Biochemist: The target is a cupin from Pseudomonadota: MSQTHIFPLASIKRIPRGSGIETTPLVTHFTAPDAKFTTGMSVYPKGLGAPLHKHNCDEQVTLLEGQGEVEVDGEITPLVKYDTTYIPAGKVHAFRNTGEEPMRILWIYASMKVTRTFEGSDEEVEHLSAKDLMGQNP

The starting antibody Fv is: VH: EVQLVQSGAEVKKPGESLNISCKASGYNFAKNFAAWVRQLPGKGLEWMGIILPLRSLTRYSPSFQGQVTISADKSISTAYLQWRSLKASDSAVYYCARGKTGITRLDLWGRGTLVTVSS VL: QSVLTQPPSVSGAPGQRVTISCAGSSSNSLGGVYVYWYQQLPGTAPKLLIYGNDKRASGVPDRFSGSKSGTSASLAITGLQAEDEADYYCQSTNNGPPRTVVFGTGTKVTVL

Computed backbone of the complex, before any changes:
Amino acid sequence: MSQTHIFPLASIKRIPRGSGIETTPLVTHFTAPDAKFTTGMSVYPKGLGAPLHKHNCDEQVTLLEGQGEVEVDGEITPLVKYDTTYIPAGKVHAFRNTGEEPMRILWIYASMKVTRTFEGSDEEVEHLSAKDLMGQNP
Amino acid sequence: EVQLVQSGAEVKKPGESLNISCKASGYNFAKNFAAWVRQLPGKGLEWMGIILPLRSLTRYSPSFQGQVTISADKSISTAYLQWRSLKASDSAVYYCARGKTGITRLDLWGRGTLVTVSS
Amino acid sequence: QSVLTQPPSVSGAPGQRVTISCAGSSSNSLGGVYVYWYQQLPGTAPKLLIYGNDKRASGVPDRFSGSKSGTSASLAITGLQAEDEADYYCQSTNNGPPRTVVFGTGTKVTVL
Repeated sequence: MSQTHIFPLASIKRIPRGSGIETTPLVTHFTAPDAKFTTGMSVYPKGLGAPLHKHNCDEQVTLLEGQGEVEVDGEITPLVKYDTTYIPAGKVHAFRNTGEEPMRILWIYASMKVTRTFEGSDEEVEHLSAKDLMGQNP
Repeated sequence: EVQLVQSGAEVKKPGESLNISCKASGYNFAKNFAAWVRQLPGKGLEWMGIILPLRSLTRYSPSFQGQVTISADKSISTAYLQWRSLKASDSAVYYCARGKTGITRLDLWGRGTLVTVSS
Repeated sequence: QSVLTQPPSVSGAPGQRVTISCAGSSSNSLGGVYVYWYQQLPGTAPKLLIYGNDKRASGVPDRFSGSKSGTSASLAITGLQAEDEADYYCQSTNNGPPRTVVFGTGTKVTVL
């Protein structure tokens, strides 16, 4: 039987993703191993965004703070607070901060095993692994 | 019928104001982007900017920021391009276009509005 | 200033293939952006031909095809017909956030 888990935000350690981008994991295979999805939040400083990439599973992203834009298969849509984007598996996409303040997004992956393939590479990288970096921050 | 109907040709003098229009029909105007594109005589296309009417959310080309105002009236499904003070260099054809899935794919175009600014 | 460079003109005989290139500048690389193509027949509004680098818009014949390789893009017209005589524009965005739309300089296709 799966157990209920509560994740008080104050108790969660942030994961640096490069270039000052930070991720707050919530429901993951480490924190709730019987869950059927993966969730977390990410914060992007002014002028930053994710490189173009795709996933092995469906994704939903809700903008919680700031202003942004999303690109999906080359189609760019500006986003404001609480806009939600559904991205089918395999669609090339990126979220970018277009505002003056940090942009916070809530993401949900429809799988407990999530990969990312960056555009220009054939390598599937495990979500939040050492190779899963959003910026070139050596 | 899905279409964009632009206001008629304009002949103006430098310093005059102008507001040209683009009326949408056959689709949900408020939920789709409306873009303005300039074409100077004998020249190519220039993207001026875009509006999402539902949110009055605009984005301008850097070359046109502060030069024109893009607006929309959702109640009559109409987008506008406005000058406070015309210059002779504003003489051009101005197209409106729809962006159904975002700001980049302009899949429906008006026929253009010819603006002539001369003394 | 973002500019997409196209040859000013290309020409071909009926039935032949022509190709129109689209290249970014130092201020607007085509790496990491998608490319769109528009046809403008004489005296008419532009019409969408290609979106997302290589997908044809509704009603566009198979003889029109787009491609993108790294930092360059092209539009190919095979089986060239007299009605293909028009101006053709590529379109993409700058590389920023926020992204803004940029058109190419345009190419006149002449059918000989």

Structural biologist: All structures and binding effects here are computed predictions, not measurements.

Biochemist: Numbering each chain sequentially, the first step is heavy R105D. Is that bad news for binding?

Structural biologist: Yes, predicted binding is weaker. This CDR-H3 arginine lies against target E75 and forms a salt bridge with it. Aspartate keeps no lasting contact, and light Y36 also stops resting against that glutamate. Putting one negative charge near another probably explains the loss, so arginine stays.

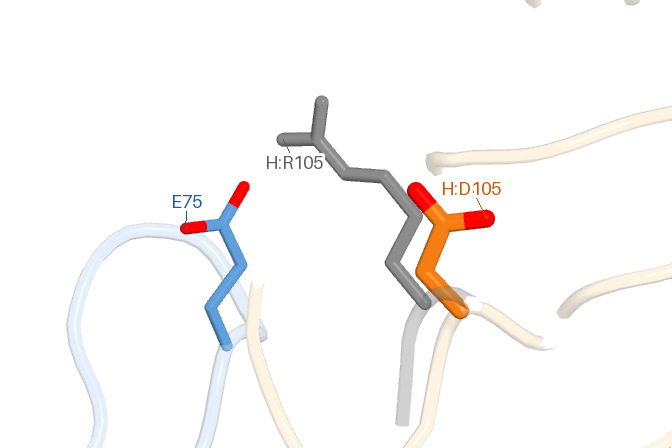
Heavy R105D beside target E75, with the old side chain gray, the new one orange and the target blue. Dashes in these pictures mark polar contacts in a single prediction; only those that persist from model to model count as bonds in the text.

Biochemist: Is light G32I likely to hurt the interaction?

Structural biologist: No, it is predicted to help. The CDR-L1 glycine only grazes target L52, E71 and E119. Isoleucine makes no steady contact itself, but neighboring light V33 now settles against target L52, perhaps because the loop is less flexible. This becomes the working design.

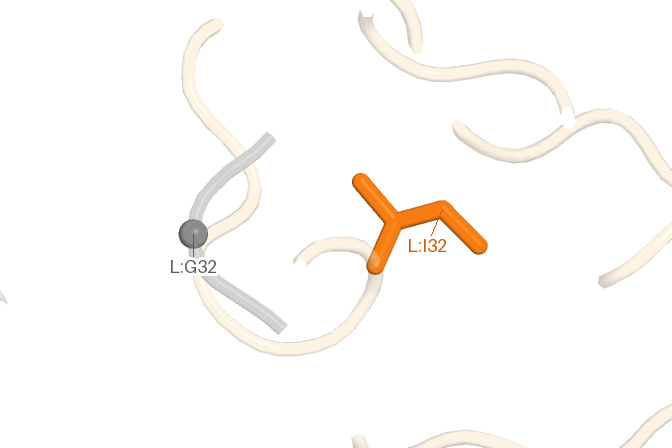
Light G32I, with the old binder laid onto the new pose and no target residue close enough to draw.

Biochemist: Rank heavy L52E+P53I against the working design. Which binds more strongly?

Structural biologist: The variant is predicted to be stronger, and both replacements carry forward. Neither CDR-H2 position had a steady contact, and now heavy E52 merely brushes target P78.

Elsewhere, heavy R55 gains a hydrogen bond to the backbone of target P78, and light R99 regains its starting salt bridge with target E71. Heavy T101 trades its hydrogen bond to target E75 for one from its backbone to target T77. Packing is lost between heavy I103 and target P78, and between light Y36 and target E75. The benefit looks indirect, and I can't assign it to either replacement.

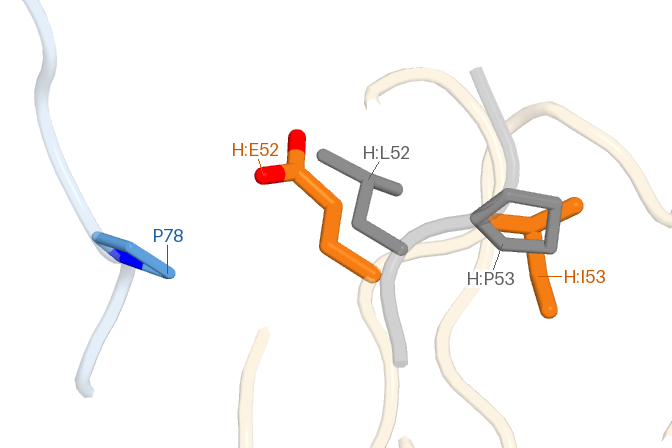
Heavy L52E+P53I with target P78.

Biochemist: After light Y36W+P98D, does binding go down?

Structural biologist: Yes, predicted binding falls sharply. Tryptophan leans on target G74 but loses the tyrosine's hydrogen bond to that backbone, while aspartate gives up the proline's packing against target T98. Nearby in CDR-L3, light P97 loses target R96 and light R99 loses target E69. That loop may be displaced, though either replacement could be responsible. Neither is kept.

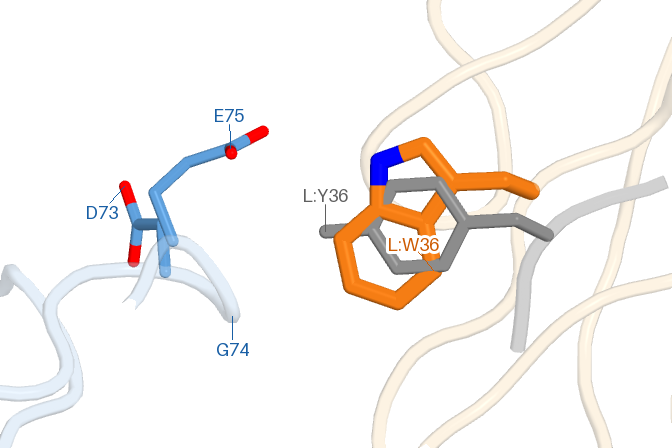
Light Y36W with target D73, G74 and E75.

Biochemist: Is heavy R55K+G102L bad news for the binder?

Structural biologist: Yes, it is predicted to be far worse, and the variant can't be placed reliably on the target. In the working design, heavy R55 bonds to the backbone of target P78, lies against V80 and pairs with D83, while heavy G102 skims target I76 and T77. Lysine keeps the charge but lacks arginine's broad hydrogen-bonding group, and leucine could crowd CDR-H3. Without a dependable structure, both explanations are guesses.

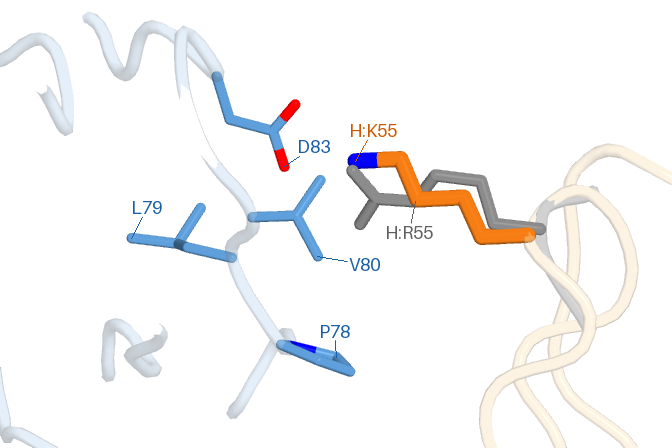
Heavy R55K, laid onto the earlier design's pose, with target P78, L79, V80 and D83.

Biochemist: Would light Y34N hurt the interaction?

Structural biologist: Yes, the computed loss is large. The tyrosine covers target D73 and G74 in a loop. Asparagine still touches that glycine and adds a hydrogen bond to the aspartate's backbone. However, light V33 leaves target L52, heavy T104 leaves target I76, and light R99 loses its salt bridge to target E71. I infer that the aromatic ring supports the surrounding interface in a way a small polar group cannot.

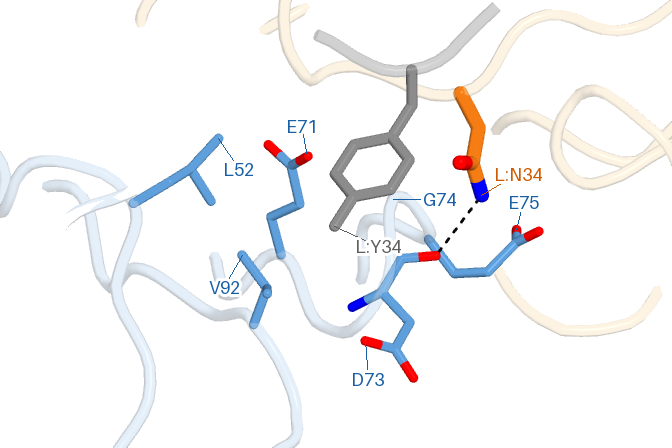
Light Y34N with target L52, E71, D73, G74, E75 and V92.

Biochemist: Which binds more strongly, heavy G102L + light Y36I or the working design?

Structural biologist: The working design, by a wide predicted margin. Where glycine made only glancing contact, heavy L102 pairs backbone to backbone with target I76 and rests on P78. Light I36 loses the tyrosine's bond to target G74.

Heavy T101 rearranges its hydrogen bonds around target I76 and T77, and heavy T104 loses its hold on target G74 and I76. The new contacts may come at the expense of better ones. Both variants carrying heavy G102L fare badly, but neither isolates it.

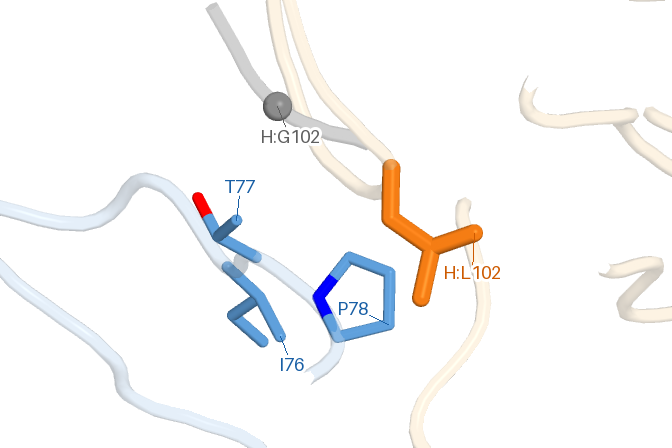
Heavy G102L with target I76, T77 and P78.

Biochemist: Does binding drop after light R99G?

Structural biologist: Yes, modelled binding drops steeply. The arginine stretches across target E69, I76 and R96, forms a salt bridge with E71, and bonds through its backbone to E69. Glycine retains only a faint touch on target E69, and light P97 comes away from target G47 and R96. New contacts, including light T93 against target I76, don't compensate. Arginine's reach and charge seem worth having even beside the positive target R96.

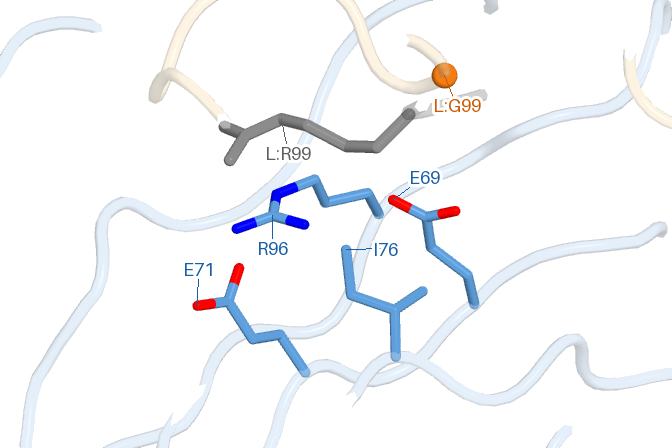
Light R99G with target E69, E71, I76 and R96.

Biochemist: Is heavy T101H+I103P bad for binding?

Structural biologist: Yes, the prediction is much worse, with no trustworthy bound arrangement. Beforehand, the backbone of heavy T101 bonds to target T77, and heavy I103 both packs against target I76 and pairs with its backbone. Proline lacks an amide hydrogen and restricts the chain, so it could spoil that pairing along the target strand. The bulkier histidine may also contribute.

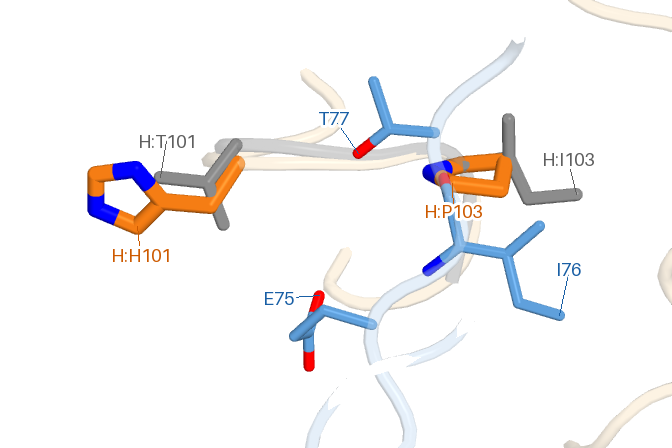
Heavy T101H+I103P, laid onto the earlier design's pose, with target E75, I76 and T77.

Biochemist: Is heavy R105K likely to weaken the interaction?

Structural biologist: No, it is expected to stay about the same. In the working design, the arginine now only brushes target E75, and lysine bonds to that residue through its own backbone. Given the earlier aspartate result, this position seems to tolerate either positive side chain better than a negative one. The working design keeps arginine.

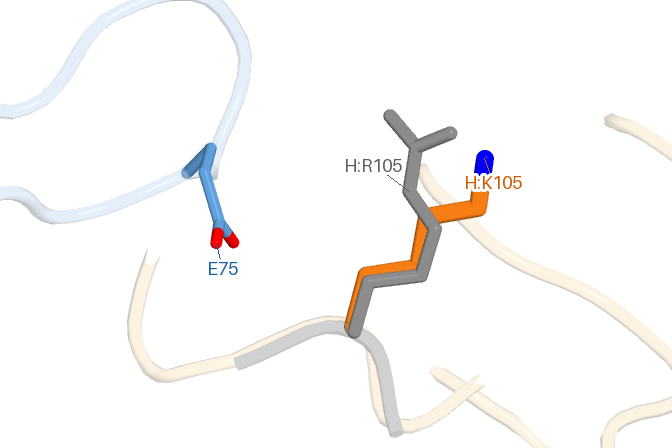
Heavy R105K with target E75.

Biochemist: How does light Y34T+P98F rank against the working design?

Structural biologist: Far below it in predicted binding. Threonine keeps contact with target G74 and bonds to E71, but no longer covers D73. Phenylalanine sits against target T98, as proline did. Meanwhile, light V33 loses target L52, light P97 loses target R96, and light R99 loses its backbone bond to target E69. This fits a need for the tyrosine ring, although the two replacements aren't separated.

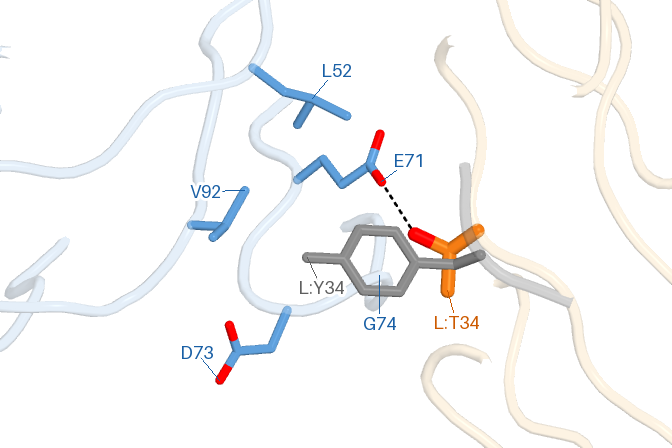
Light Y34T with target L52, E71, D73, G74 and V92.

Biochemist: With light N94T, does binding go down?

Structural biologist: No, it stays roughly level in the prediction. Neither side chain at this CDR-L3 position steadily engages the target. Light R99 loses its packing against target E69, apparently at little cost. The replacement isn't carried forward.

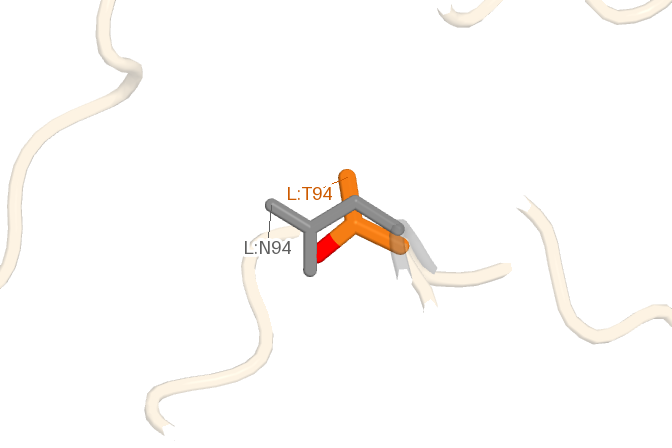
Light N94T, with no target residue near enough to draw.

Biochemist: Is heavy R105Y + light Y34Q bad news?

Structural biologist: Yes, computed binding is much weaker. Heavy Y105 grazes target E75 just as arginine did, while light Q34 keeps target G74 but loses D73. Heavy T101 and T104 gain contacts with target E75, yet the backbone bond from heavy T101 to target T77 goes. So does the packing of heavy R55 on target V80 and light V33 on target L52. That last contact disappears with each replacement of light Y34, which makes glutamine a suspect without clearing its partner.

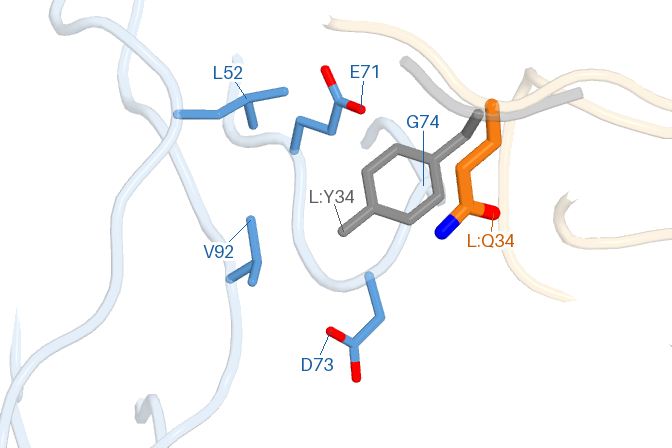
Light Y34Q with target L52, E71, D73, G74 and V92.

Biochemist: Would heavy T101S + light Y36E harm the interaction?

Structural biologist: No, predicted binding is about the same, so the working design stands. Serine preserves the backbone bond to target T77, suggesting that threonine's methyl group matters little. Glutamate loses the tyrosine's bond to target G74 and finds no steady partner. Heavy R105 gains a bond to the backbone of target D73, while light R99 loses its salt bridge to target E71. Losing the light Y36 bond is therefore tolerable here, and may not by itself explain the tryptophan and isoleucine results.

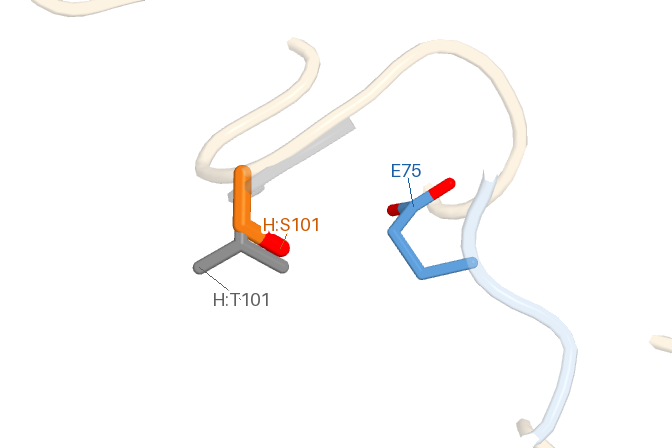
Heavy T101S with target E75.

Biochemist: Rank heavy N32S + light P97A against the working design. Which is stronger?

Structural biologist: The variant is predicted to bind more strongly, and both replacements are kept. Heavy position 32, in CDR-H1, has no stable target contact before or after. Light A97 retains the proline's packing against target G47 and R96 but drops N97. Light Y34 gains target V92, while light R99 loses its packing on target E69 and its salt bridge with E71. These contacts don't clearly explain the gain, and neither replacement can take sole credit.

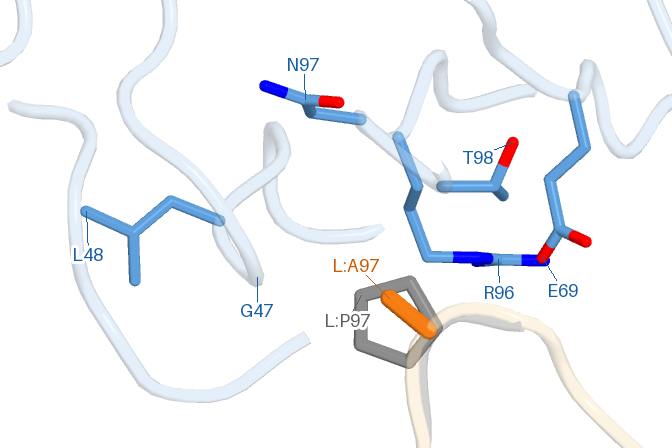
Light P97A with target G47, L48, E69, R96, N97 and T98.

Biochemist: Which design is best overall?

Structural biologist: The one carrying heavy N32S+L52E+P53I and light G32I+P97A. It is predicted to bind far better than the start, with a confidently modelled interface. Its sequence is: VH: EVQLVQSGAEVKKPGESLNISCKASGYNFAKSFAAWVRQLPGKGLEWMGIIEILRSLTRYSPSFQGQVTISADKSISTAYLQWRSLKASDSAVYYCARGKTGITRLDLWGRGTLVTVSS VL: QSVLTQPPSVSGAPGQRVTISCAGSSSNSLGIVYVYWYQQLPGTAPKLLIYGNDKRASGVPDRFSGSKSGTSASLAITGLQAEDEADYYCQSTNNGAPRTVVFGTGTKVTVL

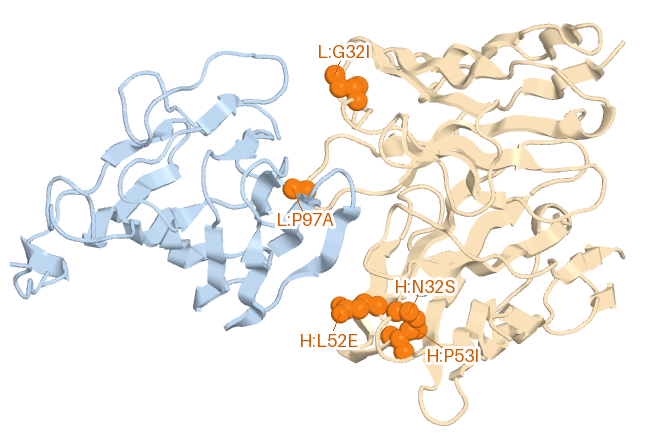
The whole final complex, with the target pale blue, the binder pale orange and side chains that differ from the start as orange spheres.

Biochemist: What does this target want from a binder?

Structural biologist: The predictions favor a CDR-H3 that hydrogen-bonds along target G74 to T77, largely through backbone. That means threonine or perhaps serine at heavy 101, with heavy I103 and T104 against target I76. They also favor positive side chains facing the target's acids: heavy R55 at D83, heavy R59 at E69, and arginine or lysine at heavy 105 near E75.

On the light chain, single replacements argue most clearly for the aromatic Y34 over target D73 and G74, and the long R99 across target I76 and R96. Small nonpolar residues complete that side, with light V33 on target L52, light A97 on target G47 and R96, and light P98 on target T98.

The predictions disfavor shrinking light Y34 or R99, or putting aspartate at heavy 105. Leucine at heavy 102, proline at heavy 103, lysine at heavy 55 and replacements of light P98 look risky too, though that evidence comes only from pairs. The favored changes lie around the edges of the interface and leave its central residues in place.